# Substitutions in a minibinder against a DUF2147 protein

The target is a DUF2147 domain-containing protein from Alphaproteobacteria.

Target sequence: MLAQDKSTLAGNWTADLRPEPQAPAYPKAMTLAVAADGTLTGRFYEHEIERGRVGATNGRPCFAFRTQDGTGPYHSSGCLIGDRIEGQTWSEGRNFILMWTATRNVLPK

Starting binder sequence: GLLSKEEIEELVEELKERFKELIREGREEGLDEGVEYMSELLRKLGDEGKIPPWELWALFFEAKRRAMEELEAEQ

Co-folded model of the target and the binder:
């Protein structure tokens, strides 16, 4: 398996935040920008990404970041697996975790 | 606007009873119209600004948790 570059996470993604496999898709936008020093910025679920980092210690790009709304912080992490992101979001204050996948948006022609 | 605390509790209790019905019928873990309906209802409330965005799934999972606890207590 070839190691993937950290910048591969950059771009526009659609995360499917459905709560159960049998629920309809719940698509939400995720925009990621990766700096040379591994800083991750962007937006997820209409909130600004805070304290984002990208790592690739295990040979694939992975990330962690925080978003907030008025009810407290949400912690998201995930890895690029193939052509998809497999991620999760933990709501510390609401005591739930949501596993999700994201696919890269198709570029307009 | 946002639902009151009392309205939220009534919603969670209603969803809990719905989950109990699905669990008794073995429908809670497969593809199921009942789970789909509940998730769509919550999304509509969120889109209408009645529930904050991430609260949607918090309420969904809390209702399911309460349902499972009550059914276990009945054994």
């Amino acid at each position: 398996m070839l190691a993937q570059d950290k910048s591969t996470l950059a771009g526009n993604w659609t995360a499917d935040l459905r709560p159960e496999p049998q629920a309809p898709a719940y698509p939400k936008a995720m925009t990621l920008a990766v700096a040379a020093d591994g800083t991750l910025t962007g937006r997820f679920y209409e909130h600004e990404i805070e304290r984002g980092r990208v790592g690739a210690t295990n040979g694939r790009p992975c990330f962690a970041f925080r978003t907030q709304d008025g009810t407290g912080p949400y912690h998201s992490s995930g890895c690029l697996i193939g052509d998809r992101i497999e991620g999760q979001t933990w709501s510390e204050g609401r005591n739930f975790i949501l596993m999700w996948t994201a696919t890269r948006n198709v570029l307009p022609k | 606007g946002l639902l009151s605390k009392e309205e939220i509790e009534e919603l969670v209790e209603e969803l809990k009873e719905r989950f109990k019905e699905l669990i008794r019928e073995g429908r809670e873990e497969g593809l199921d119209e009942g789970v789909e309906y509940m998730s769509e209802l919550l999304r509509k409330l969120g889109d209408e600004g009645k529930i904050p965005p991430w609260e949607l799934w918090a309420l969904f999972f809390e209702a399911k948790r309460r349902a499972m606890e009550e059914l276990e207590a009945e054994q």

All structures and binding outcomes here are predictions that rest on a modeled interface, not on measurement.

## Variant 1

Problem: What happens on changing the binder's Glu55 to Asp, in helix 3?

Solution: Predicted binding is essentially unchanged, and the parent sequence stays. Both acids form a salt bridge with target Arg94, so the shorter side chain appears to reach well enough.

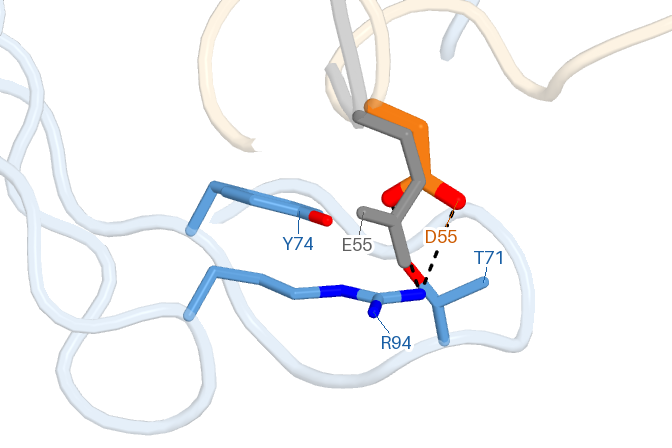
Glu55 to Asp beside target Thr71, Tyr74 and Arg94, with the old side chain gray, the new one orange and target residues blue. The close-ups each come from a single predicted structure, whose polar contacts are dashed; the discussion ignores those that don't recur across predictions.

## Variant 2

Problem: How does the binder fare with Trp57 to Phe, in helix 3?

Solution: It ranks far better and becomes the parent sequence. Tryptophan hydrogen-bonds to the backbone of target Leu17 and rests against Pro19 and Tyr26. Phenylalanine gives up that bond but keeps the packing and extends it to target Leu17, Tyr45, Phe96 and Leu98. The smaller ring probably fits this hydrophobic pocket more snugly.

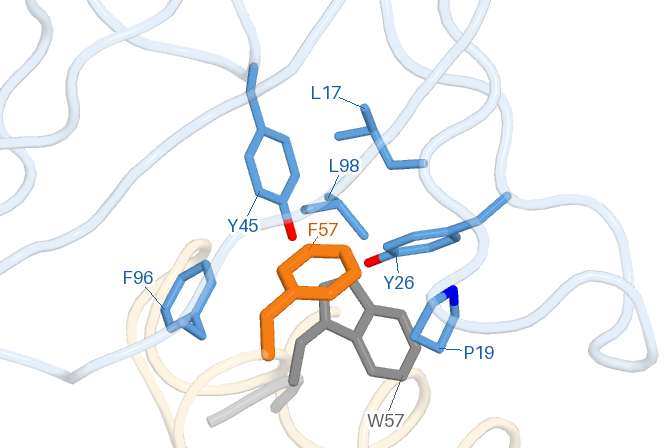
Trp57 to Phe among target Leu17, Pro19, Tyr26, Tyr45, Phe96 and Leu98.

## Variant 3

Problem: What follows from Phe60 to Tyr, in the binder's helix 3?

Solution: Predicted affinity falls sharply, so the substitution is dropped. Phenylalanine lies against target Pro19 and Glu20, whereas the variant cannot be placed reliably. The contacts do not explain why one hydroxyl costs so much in this parent sequence.

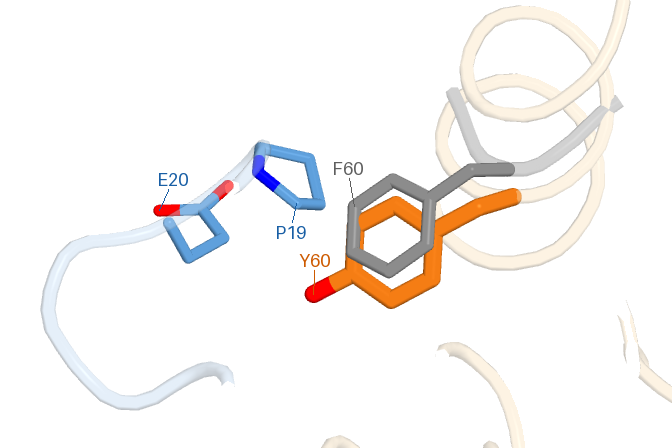
Phe60 to Tyr, overlaid on the parent's pose near target Pro19 and Glu20.

## Variant 4

Problem: What is the effect of Asp47 to Tyr, in the binder's helix 2?

Solution: The variant comes out far behind in the prediction and is set aside. Asp47 has no consistent target contact, yet with tyrosine the binding arrangement becomes uncertain. No lost contact accounts for this.

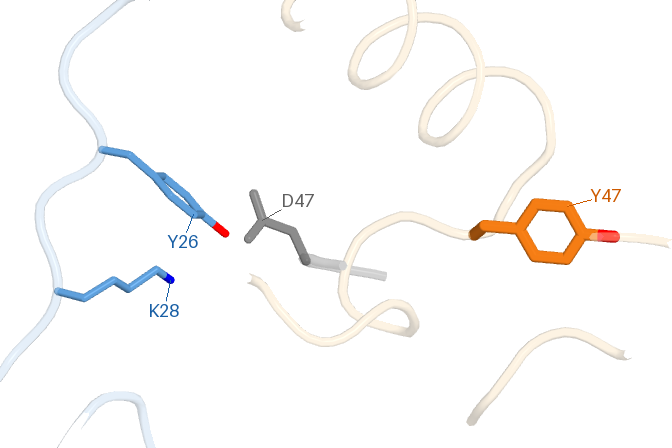
Asp47 to Tyr, overlaid on the parent's pose near target Tyr26 and Lys28.

## Variant 5

Problem: How does Trp54 to Phe, in the binder's helix 3, compare with the parent sequence?

Solution: It ranks worse, and tryptophan stays. Both rings touch target Phe44, Tyr45, Tyr74 and Thr89, but phenylalanine loses Asp69, Phe96 and Leu98, along with a hydrogen bond from the binder backbone to Asp69. A single ring seems too small to span this pocket.

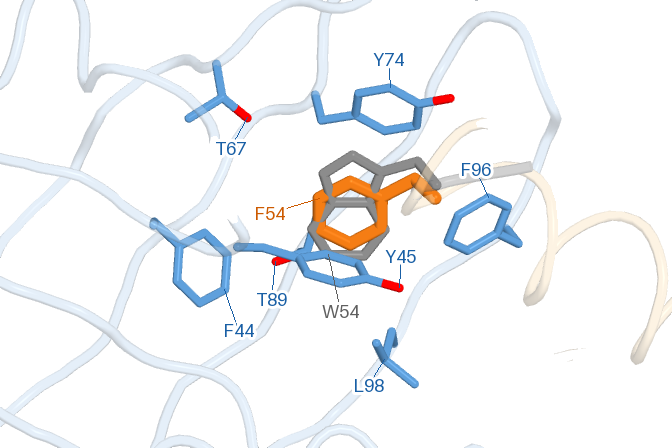
Trp54 to Phe among target Phe44, Tyr45, Tyr74, Thr89, Phe96 and Leu98.

## Variant 6

Problem: What about Pro52 to Tyr, in the binder loop before helix 3?

Solution: Predicted binding is greatly reduced, so proline is retained. It touches target Thr71, while the variant has no dependable placement. Proline's compact, rigid ring may help position the start of helix 3.

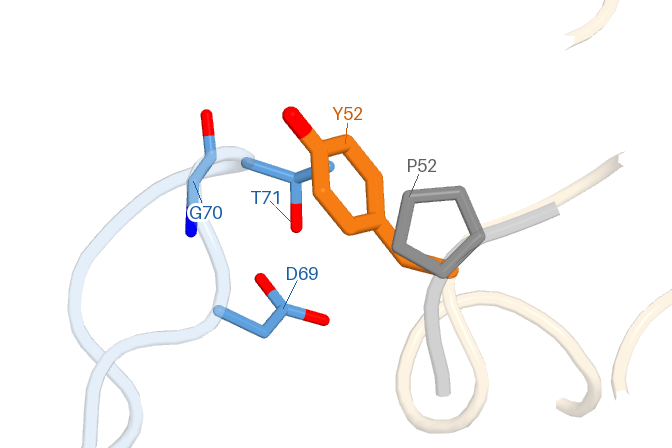
Pro52 to Tyr, overlaid on the parent's pose near target Asp69, Gly70 and Thr71.

## Variant 7

Problem: Where does Phe61 to Leu, in the binder's helix 3, rank?

Solution: It is inferior by the score and is not kept. Phenylalanine contacts target Pro19, Phe96 and Leu98, but leucine reaches only Phe96. Hydrophobic character alone appears insufficient without the breadth of the ring.

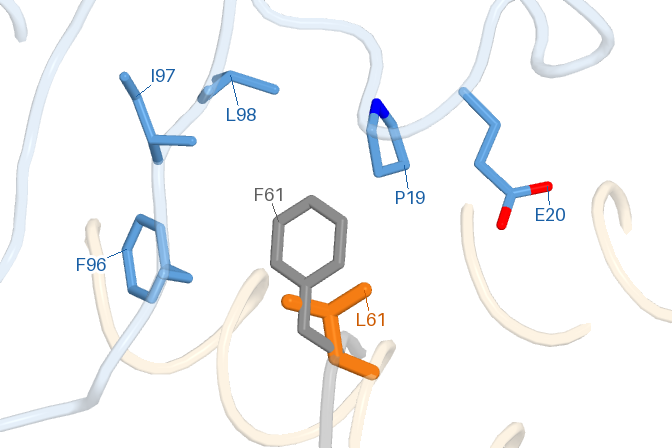
Phe61 to Leu near target Pro19, Phe96 and Leu98.

## Variant 8

Problem: What does Ser39 to Thr do in the binder's helix 2?

Solution: The variant ranks about level, and serine remains. Serine only grazes target Pro19, Ala23 and Pro24. Threonine, with its extra methyl group, settles against Pro19, apparently too small a change to matter.

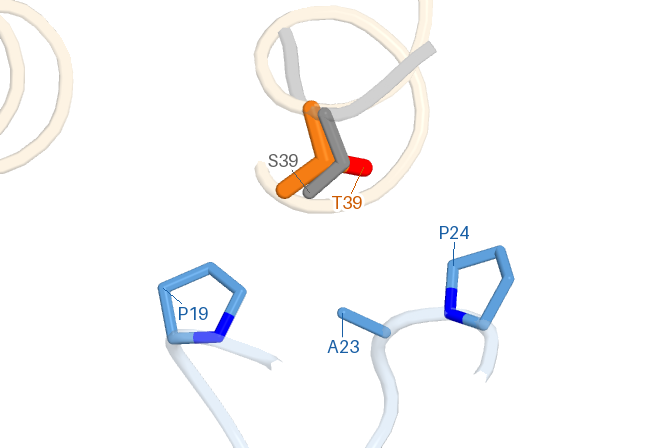
Ser39 to Thr near target Pro19, Ala23 and Pro24.

## Variant 9

Problem: How does the binder respond to Trp54 to His, in helix 3?

Solution: Predicted affinity falls steeply, and Trp54 stays. Tryptophan fills a largely aromatic pocket that includes target Phe44, Tyr45, Tyr74 and Phe96, while histidine yields no trustworthy complex. Being smaller and more polar, it probably replaces even less of that packing than phenylalanine does.

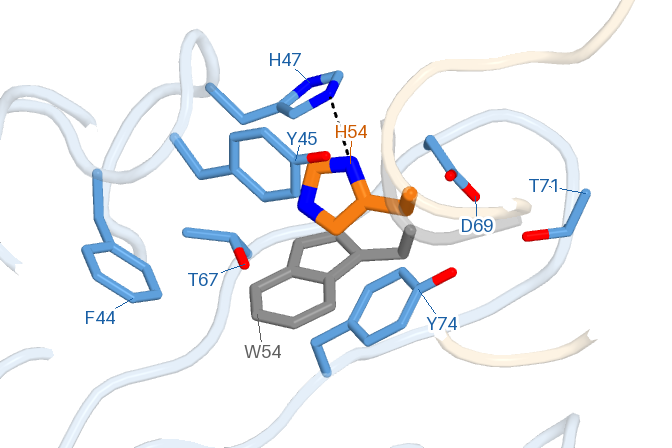
Trp54 to His near target Phe44, Tyr45, His47, Asp69 and Tyr74.

## Variant 10

Problem: What comes of Arg43 to Asp, in the binder's helix 2?

Solution: The variant ranks far worse and is discarded. Arginine hydrogen-bonds to the backbone of target Pro24 and Ala25 and leans on Tyr26. With aspartate the binder's position is uncertain, plausibly because a short acid can neither reach this loop nor donate hydrogen bonds to it.

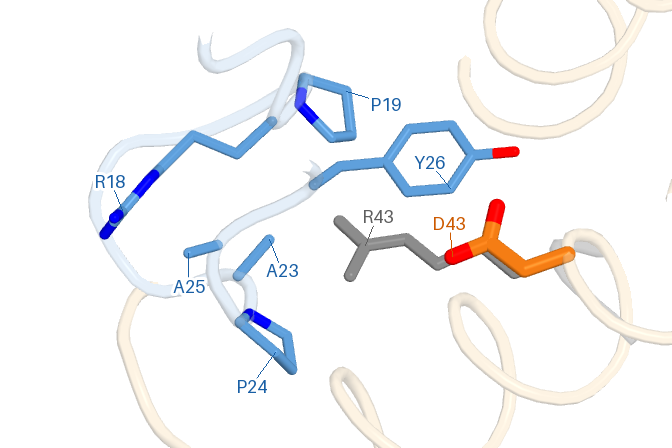
Arg43 to Asp, overlaid on the parent's pose near target Pro24, Ala25 and Tyr26.

## Variant 11

Problem: What does Arg43 to Gly do at the same binder position?

Solution: It is far inferior by the score, leaving the parent sequence in place. No reliable complex emerges. Glycine has no side chain to replace arginine's contacts with target Pro24, Ala25 and Tyr26, and it may also loosen the helix.

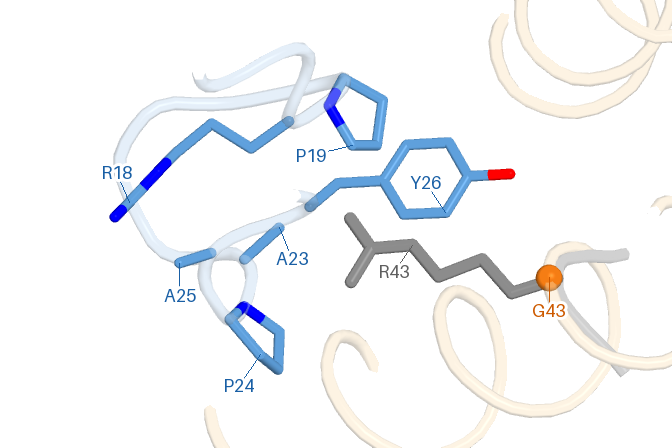
Arg43 to Gly near target Pro24, Ala25 and Tyr26.

## Variant 12

Problem: How does Leu31 to Tyr, in the binder's helix 2, affect the prediction?

Solution: Predicted binding is improved, and Tyr31 is carried forward. Leucine only brushes target Gln22, whereas tyrosine lies against target Glu20 and hydrogen-bonds to it. Its length and polar tip likely suit this acidic part of the loop.

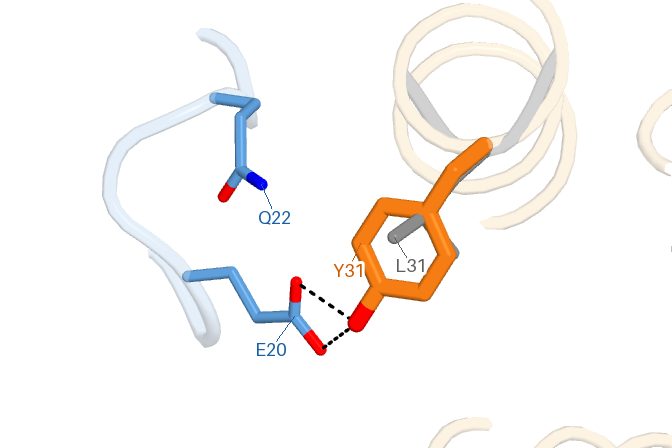
Leu31 to Tyr near target Glu20 and Gln22.

## Variant 13

Problem: What happens when the binder combines Asp32 to Arg, in helix 2, with Phe60 to Tyr, in helix 3?

Solution: The pair comes out ahead in the prediction, and both enter the parent sequence. Arg32 loses aspartate's hydrogen bond to target Gln22 and hardly contacts it. Tyr60 keeps the packing against target Pro19 and Glu20 and adds a hydrogen bond to Glu20. Neither substitution can take sole credit. Tyr60 ranks far worse in variant 3, so its effect seems to depend on its surroundings, which now include binder Tyr31 and Arg32.

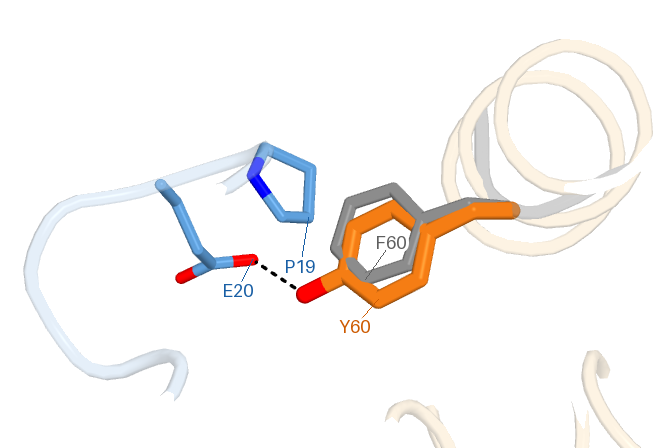
Phe60 to Tyr near target Pro19 and Glu20.

## Variant 14

Problem: Where does Arg43 to Ser, in helix 2, leave the binder?

Solution: Far behind in the prediction, so arginine stays. Serine still touches target Tyr26 but loses the packing against Pro24 and the hydrogen bonds to the Pro24 and Ala25 backbone. As with aspartate and glycine, insufficient reach is a likely cause.

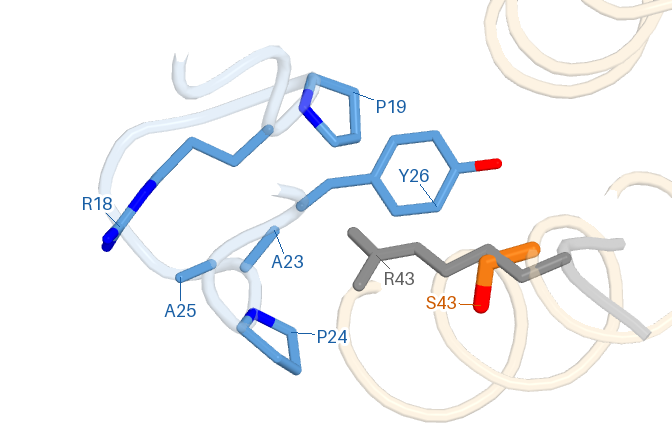
Arg43 to Ser near target Pro24, Ala25 and Tyr26.

## Variant 15

Problem: What results from the charge reversal Glu36 to Lys, in the binder's helix 2?

Solution: Predicted affinity holds roughly steady, and Glu36 is retained. Either side chain rests against target Pro24, which suggests that this contact uses the carbon chain more than the charge.

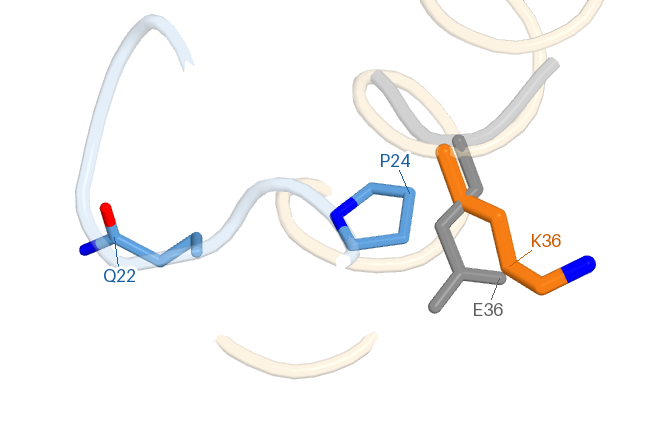
Glu36 to Lys near target Gln22 and Pro24.

## Variant 16

Problem: How do Tyr31 to Phe and Ser39 to Thr fare together in the binder's helix 2?

Solution: Predicted binding is reduced, and neither is kept. Phe31 still contacts target Glu20 and Gln22 but lacks the hydrogen bond to Glu20, while binder residue 39 shifts its contact from target Pro24 to Pro19. Because Ser39 to Thr alone is neutral in an earlier parent sequence, the missing tyrosine hydroxyl is the likelier cause, though it is not tested separately.

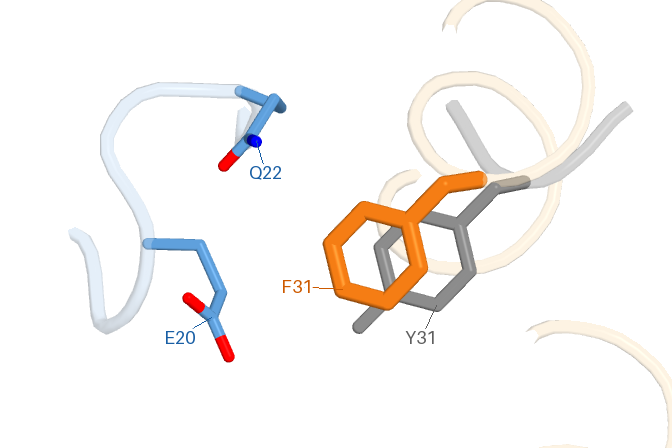
Tyr31 to Phe near target Glu20 and Gln22.

## Variant 17

Problem: What is the outcome of Arg43 to Tyr, in the binder's helix 2?

Solution: Predicted affinity rises, and the substitution is kept. Tyrosine loses the hydrogen bond to the backbone of target Ala25 but preserves the one to Pro24, and it packs against Pro19 as well as Pro24 and Tyr26. Nearby, binder Asp47 gains a hydrogen bond to target Tyr26 and a salt bridge with Lys28. Position 43 thus appears to need size and a hydrogen-bond donor more than a positive charge.

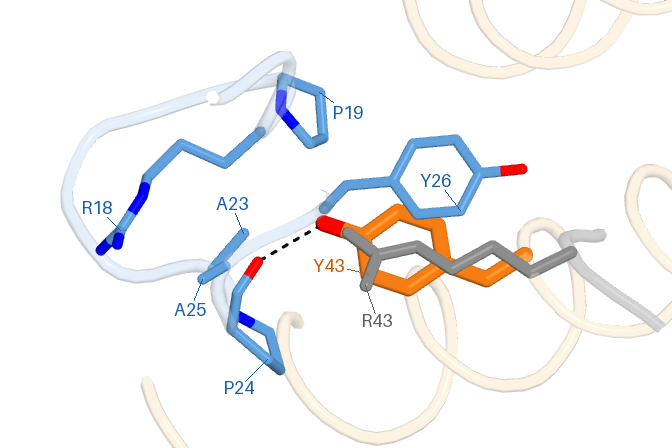
Arg43 to Tyr near target Pro19, Pro24, Ala25 and Tyr26.

## The final design

Variant 17 is the best overall and ranks far better than the start, with a confidently predicted interface. It carries Leu31 to Tyr, Asp32 to Arg, Arg43 to Tyr, Trp57 to Phe and Phe60 to Tyr.

Final binder sequence: GLLSKEEIEELVEELKERFKELIREGREEGYREGVEYMSELLYKLGDEGKIPPWELFALYFEAKRRAMEELEAEQ

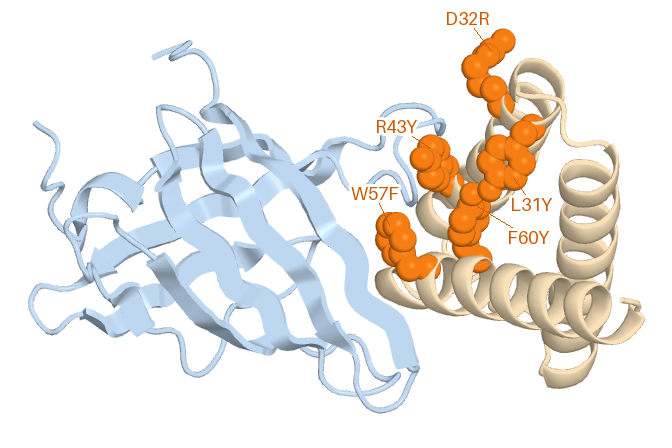
The whole final complex, with the target pale blue, the binder pale orange and side chains that differ from the start as orange spheres.

## What does this target want from a binder?

The predictions favor aromatic residues on binder helix 3, each sized to its site. Trp54 spans the pocket around target Phe44, Tyr45 and Tyr74, while Phe57 and Phe61 cover target Pro19, Phe96 and Leu98. Beside them, either acid at binder position 55 pairs with target Arg94.

Along the target loop from Pro19 to Tyr26, they favor large side chains that both pack and donate hydrogen bonds. At binder position 43, tyrosine leads arginine in engaging the loop backbone. Binder Tyr31 and Tyr60 join Lys64 around target Glu20, although Tyr60 is favored only in the sequences that also carry Tyr31 and Arg32. The binder tolerates lysine at 36 and, as a lone change, threonine at 39.

The predictions disfavor short side chains at binder position 43, smaller rings at 54, tryptophan at 57, leucine at 61, and tyrosine in place of Asp47 or Pro52.